The target is ferredoxin from Terriglobia.

Target sequence: MSAAASRARRPTAKTGASTIHKIELDTPDGRHTIECEDSEFVWNAAARAGLRLPSICHQGRCLTCAAKLLKGEVDQAAAVSYFEADRAAGFTLLCTARPRTDLVIETHQQDAMRKHRQAEGLPAPYA

Starting binder: GKEYEYYKNLIKKLYGDKIDIKKLEEDLKEAKKNGRKEKFYRKYYKIAKKKGIKDIDKFQEDLEFLYIFLNQ

Backbone model:
């Protein structure tokens, strides 16, 4: 595909435009693939696609939306209580996670994340 | 704001016999100013355990809210 044809067929996706990512969600009732814009929280995109993922606070605090990030990268700048130790251990909070890449996610990990937080001496709300 | 003062007074009431609340508030303000909340939480987890605070999870949750509400 030539550069000129690429520009004509791919309007402004690289200049200030949002990028749509493929999110694979491995849930207790099956595997689902959804689309999520890089400006959108993964939890919200899942809800729009009809999935009922756990959540309560939507502020990146309570751990109810906790998941394992198996592949890819997320931005968690919107979370009020997300720590480097969480990222290093492979946890994400779906309610404040914006995708930077396509993602592979194992959902329903609040108990595992709470145990991780306790082991690290970090806040571990009931989630 | 009102939420910050509420949690400050709550923490003083519940834990002030074991935790130096003045120092805690100084550490919290420094941590939030410098974006070092992880270090702050770990410091007070260790202090709380050493001082025999029984409900560590509750203490950390109250401390988390105090941190969140600073300057709001």
């Amino acid at each position: 595909m030539s550069a000129a044809a690429s520009r004509a067929r791919r309007p402004t996706a690289k200049t200030g435009a949002s990028t749509i990512h493929k999110i694979e969600l491995d849930t207790p009732d099956g595997r689902h693939t959804i689309e999520c814009e890089d400006s959108e929280f993964v939890w919200n995109a899942a809800a729009r696609a009809g999935l009922r993922l756990p959540s309560i606070c939507h502020q990146g605090r309570c751990l109810t939306c906790a998941a394992k990030l198996l592949k890819g990268e997320v931005d968690q700048a919107a979370a009020v209580s997300y720590f480097e130790a969480d990222r290093a251990a492979g946890f994400t909070l779906l309610c404040t996670a914006r995708p930077r890449t396509d993602l592979v996610i194992e959902t329903h990990q609040q108990d595992a994340m709470r145990k991780h937080r306790q082991a690290e001496g970090l806040p571990a709300p009931y989630a | 704001g009102k939420e910050y003062e509420y949690y400050k007074n709550l923490i003083k009431k519940l834990y002030g016999d074991k935790i130096d609340i003045k120092k805690l508030e100084e550490d919290l303000k420094e941590a939030k100013k410098n974006g070092r909340k992880e270090k702050f939480y770990r410091k007070y987890y260790k202090i709380a355990k050493k001082k025999g605070i029984k409900d560590i999870d509750k203490f950390q949750e109250d401390l988390e809210f105090l941190y969140i509400f600073l300057n709001q």

Every structure here is predicted, and every binding outcome is computed from those structures rather than measured.

## Variant 1: R42S

Basically, R42S pushes predicted binding far downward. In the starting binder, our first baseline, R42 on helix 3 forms a salt bridge with target E120 and rests against target L122. The variant has no reliable placement on the target, but serine is short and uncharged, so it probably supplies neither contact.

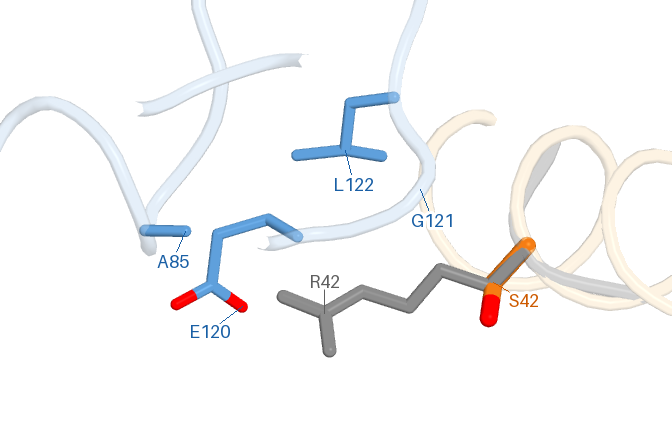
R42S is overlaid on the baseline pose near target E120 and L122, with the old side chain gray, the new one orange and target residues blue. Dashes in these pictures mark polar contacts in a single prediction; only those that persist from model to model count as bonds in the text.

## Variant 2: E61W

In the event of E61W, predicted affinity for the target decreases sharply. Binder E61, on helix 4, makes a salt bridge with target R61 (the shared number is a coincidence). No dependable complex emerges with tryptophan, which suggests that a large neutral ring cannot replace the charge pair.

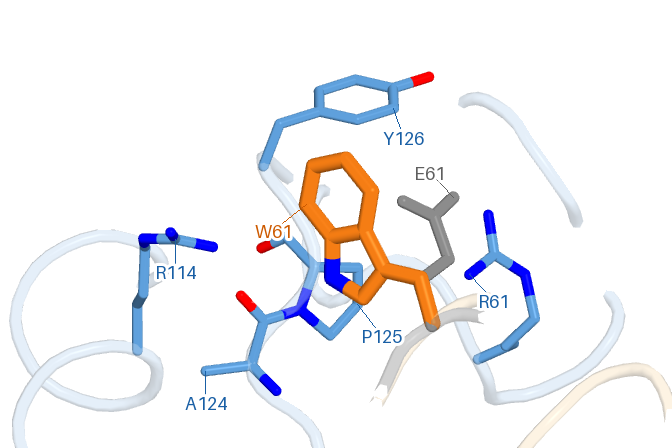
E61W is overlaid on the baseline pose near target R61 and P125.

## Variant 3: E38R

The binder is changed by E38R, and what follows for modelled binding is severe impairment. On helix 3, E38 lies against target F83 and L122 and hydrogen-bonds to the backbone of target E84 and A85. A carboxylate can accept hydrogen bonds from backbone NH groups, whereas arginine's side chain is a donor. That mismatch may explain why the variant finds no convincing fit.

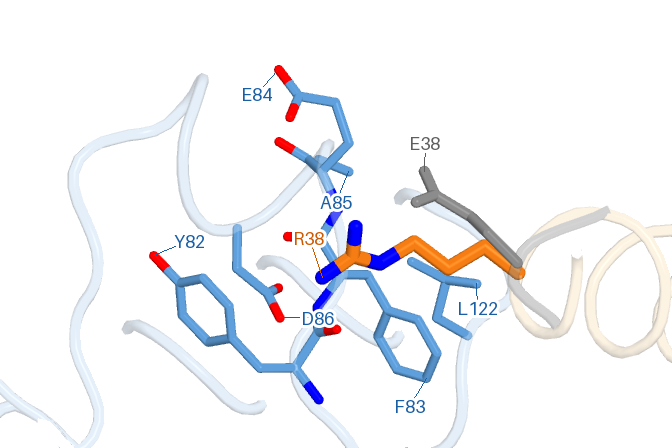
E38R is overlaid on the baseline pose near target F83, E84, A85 and L122.

## Variant 4: E61Y

If you make E61Y in this binder, predicted binding goes down. The drop is smaller than with tryptophan, though the bound arrangement is again uncertain. Both aromatic swaps remove the negative charge facing target R61, the likely common cause.

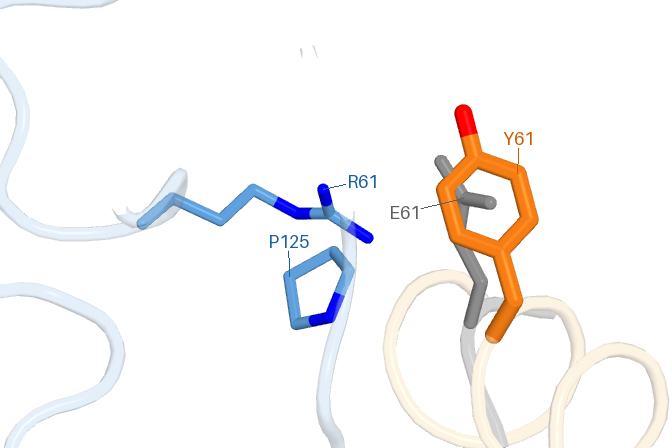
E61Y is shown with target R61 and P125.

## Variant 5: Q60M

Computed binding with Q60M improves. On helix 4, Q60 touches target L122 and P123 and hydrogen-bonds to the backbone of target G121. Methionine gives up that bond but keeps both nonpolar neighbours, which plausibly suit it better than they suit an amide.

Elsewhere, binder E61 gains contact with target P125, while binder D57 loses its salt bridge to target R114. Q60M joins the baseline.

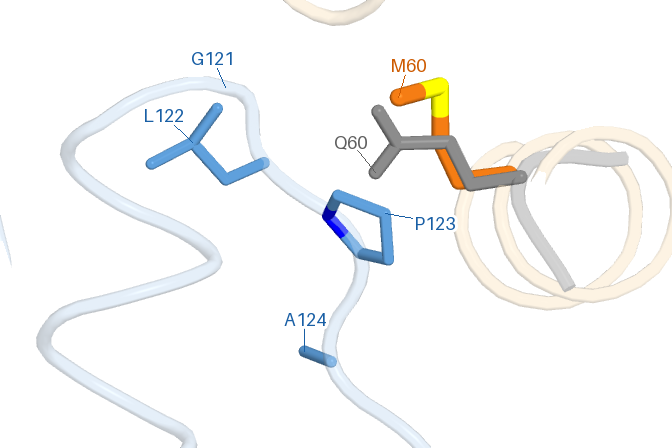
Q60M is shown with target G121, L122 and P123.

## Variant 6: K37D

Basically, K37D leaves predicted binding about where it was. On helix 3, K37 leans on target F83 and hydrogen-bonds to the backbone of target V80, while aspartate keeps only the F83 contact. Binder E38 picks up packing against target E84, and binder Y41 against target L122, but binder E61 parts from target P125. These gains and losses may cancel. The baseline keeps K37.

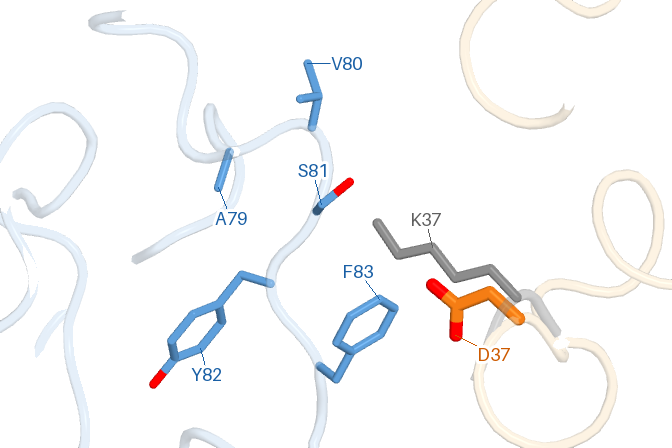
K37D is shown with target V80 and F83.

## Variant 7: Y45N

In the event of Y45N, affinity is predicted to increase. Both tyrosine and asparagine at this helix 3 position sit against target G121, and the only other difference is that binder E61 loses touch with target P125. The contacts do not explain the gain. Y45N enters the baseline alongside Q60M.

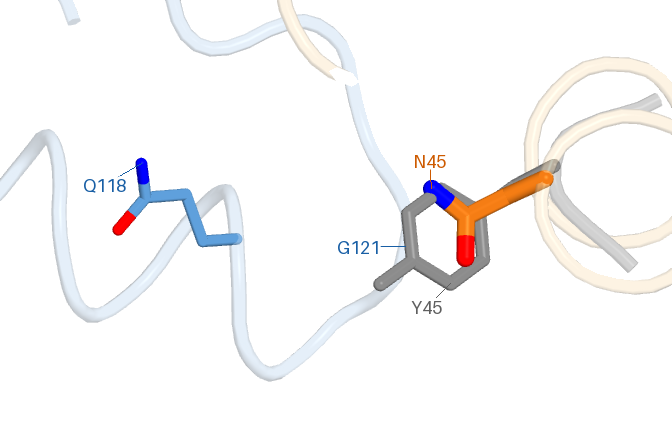
Y45N is shown with target Q118 and G121.

## Variant 8: Y41R

The binder is changed by Y41R, and a large loss of predicted binding follows. From helix 3, Y41 nestles among target F83, L122 and P123, a nonpolar patch well suited to an aromatic ring. The variant cannot be placed with confidence, perhaps because a flexible, charged arginine covers that patch poorly.

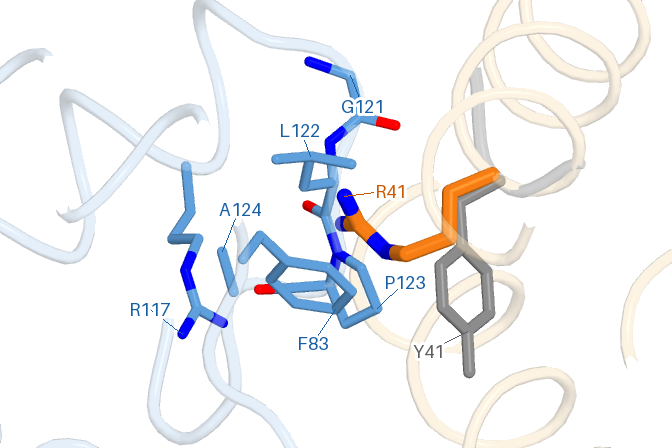
Y41R is overlaid on the baseline pose near target F83, L122 and P123.

## Variant 9: M60E

If you make M60E, computed binding goes down steeply. Binder M60 lies against target L122 and P123, and glutamate yields no trustworthy complex. This position accepts neutral glutamine and prefers methionine, so the likely problem is the cost of stripping water from a charge beside nonpolar residues.

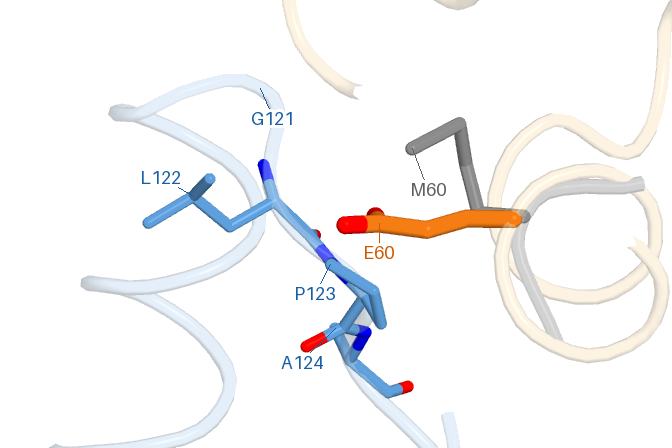
M60E is overlaid on the baseline pose near target L122 and P123.

## Variant 10: E64W

Predicted binding with E64W worsens greatly. On helix 4, E64 has several jobs: a salt bridge to target R61, a hydrogen bond to target S81, and packing against target R61 and P123. Tryptophan's contacts are uncertain, but it cannot form the bridge and may be too bulky here.

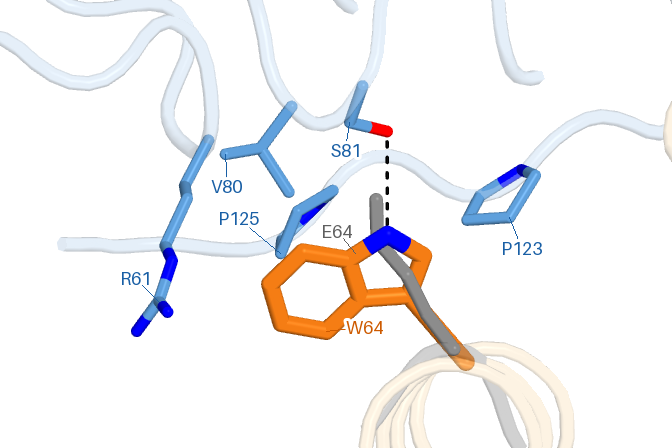
E64W is shown with target R61, S81 and P123.

## Variant 11: E64K

Basically, E64K pushes modelled binding far downward. Where glutamate pairs with target R61, lysine brings a second positive charge. Attraction presumably turns into repulsion, although there is no reliable bound structure to check.

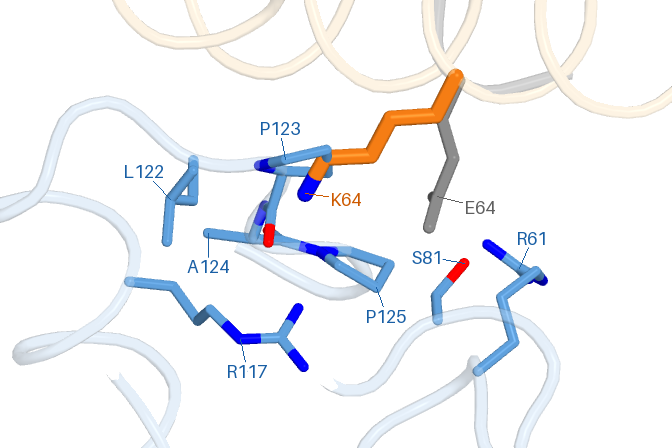
E64K is overlaid on the baseline pose near target R61, S81 and P123.

## Variant 12: E64Y

In the event of E64Y, affinity is expected to decrease. Tyrosine lies against target R61, S81, P123 and P125 and hydrogen-bonds to the backbone of target R61, while binder E61 gains contact with target P125. However, the hydrogen bond to target S81 is gone, and neither binder position 64 nor 61 now forms a salt bridge with target R61. The new contacts seem to cushion that loss without repaying it.

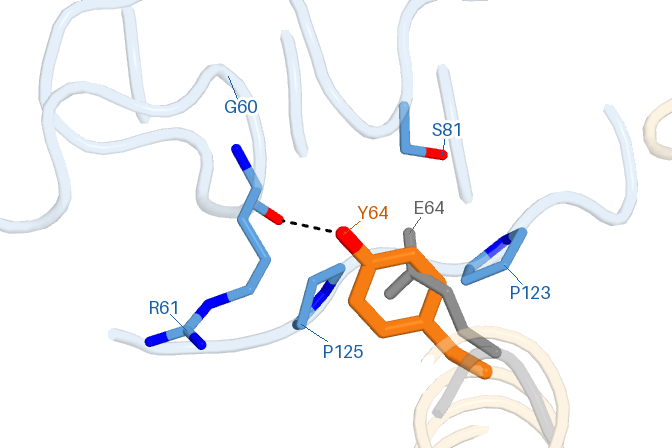
E64Y is shown with target R61, S81, P123 and P125.

## Variant 13: E64D

The binder is changed by E64D, and predicted binding is badly impaired. Aspartate keeps the hydrogen bond to target S81 and the contact with target P123, but loses both the salt bridge and the packing with target R61. It is one methylene shorter than glutamate, so this position apparently needs reach as well as charge.

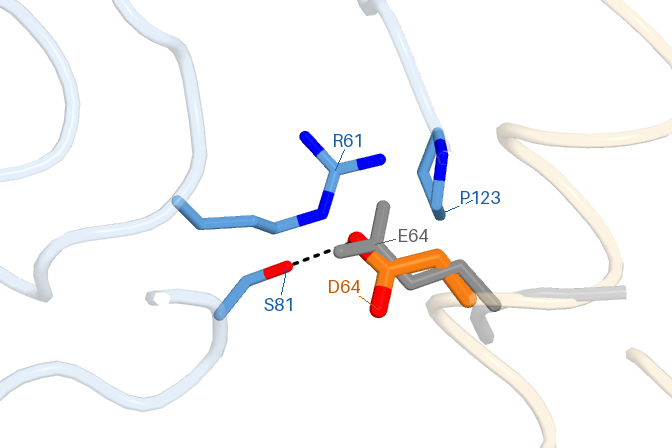
E64D is shown with target R61, S81 and P123.

## Variant 14: E38W

If you make E38W, modelled binding falls a long way. Baseline E38 fits against target F83, E84 and L122 while hydrogen-bonding to the backbone of target E84 and A85. Tryptophan offers ample nonpolar surface, yet gives no credible complex. Like arginine, it probably cannot replace those backbone bonds.

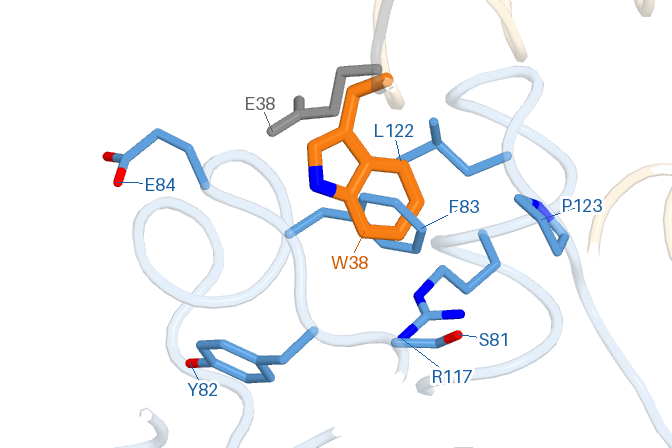
E38W is overlaid on the baseline pose near target F83, E84 and L122.

## Variant 15: E38S

Computed binding with E38S worsens sharply. Serine only grazes target F83 and L122, the bonds to the target backbone disappear, and binder E61 loses its salt bridge with target R61. Since small and large replacements both fare badly, crowding alone is an unlikely explanation. The site seems to need a hydrogen-bond acceptor held at glutamate's length.

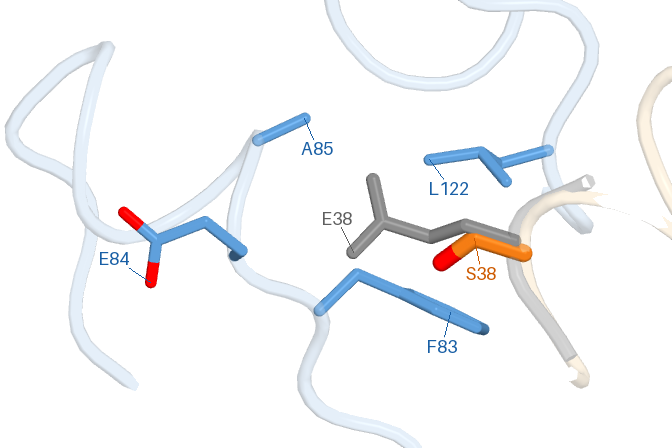
E38S is shown with target F83, E84, A85 and L122.

## Variant 16: K37D

Basically, K37D pushes predicted binding upward this time. The baseline now carries Y45N, and its K37 already lacks the hydrogen bond to target V80. Both lysine and aspartate simply touch target F83. The swap may therefore have less to lose than before, though the contacts do not show where the gain comes from. K37D joins the baseline.

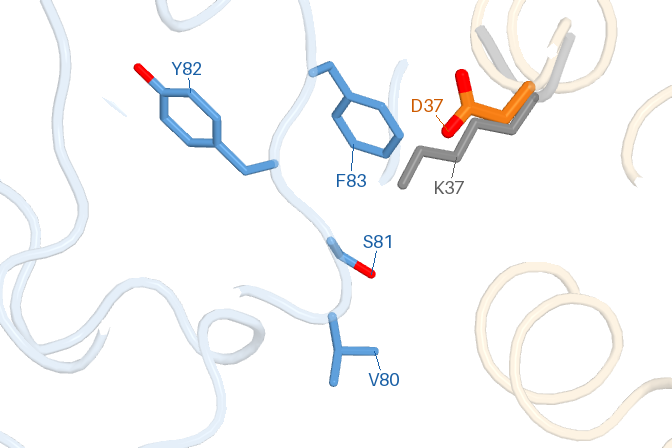
K37D is shown with target V80, S81, Y82 and F83.

## Variant 17: E61D

In the event of E61D, predicted affinity roughly stays put. Aspartate loses glutamate's contact with target P125 but preserves the salt bridge to target R61. Together with the aromatic swaps, this suggests that charge matters more than length here, whereas binder position 64 needs both. The baseline keeps E61.

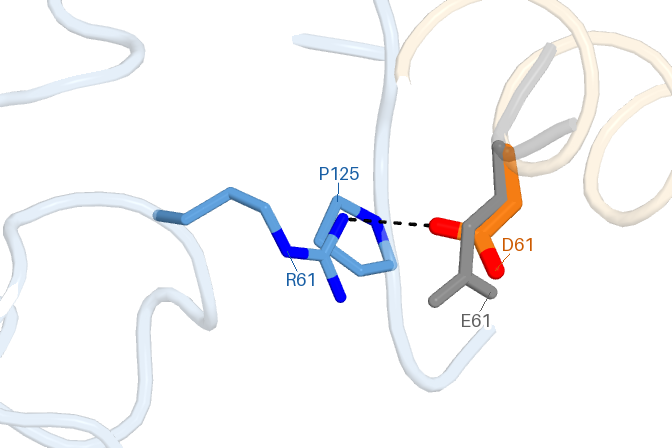
E61D is shown with target R61 and P125.

## The resulting design

The best design combines Q60M, Y45N and K37D. It has a confidently modelled interface and is predicted to bind far better than the starting binder.

Final sequence: GKEYEYYKNLIKKLYGDKIDIKKLEEDLKEAKKNGRDEKFYRKYNKIAKKKGIKDIDKFMEDLEFLYIFLNQ

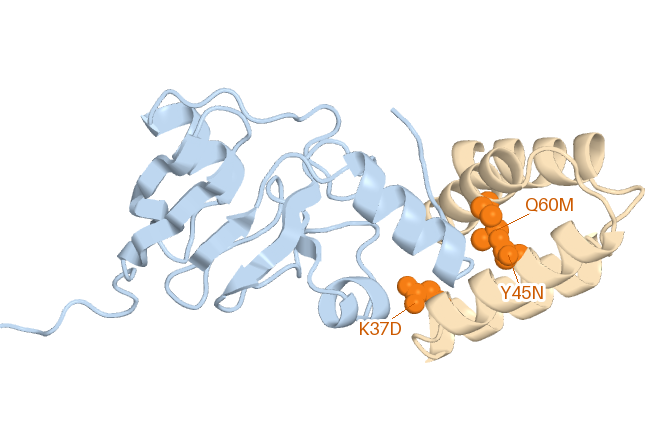
The whole final complex has the target in pale blue and the binder in pale orange, with binder D37, N45 and M60 as orange spheres.

## What this target wants

The predictions favor a nonpolar centre flanked by well-placed charges, presented by binder helices 3 and 4. An aromatic ring at binder position 41 covers target F83, L122 and P123, and methionine at 60 shares the last two.

Around that centre, they favor glutamate at binder position 38 for the backbone of target E84 and A85, and arginine at 42 for target E120. Target R61 takes two binder acids: glutamate at 64, and either glutamate or aspartate at 61. Asparagine at binder position 45 helps for unclear reasons, as does aspartate at 37 once N45 is present. Binder D57, F65 and I68 also touch the target, but their importance is untested.

The predictions argue against putting charge into the centre at binder positions 41 or 60, replacing the acids at 38, 61 or 64 with aromatics, reversing the charge at 38 or 64, and shortening the side chains at 38, 42 or 64.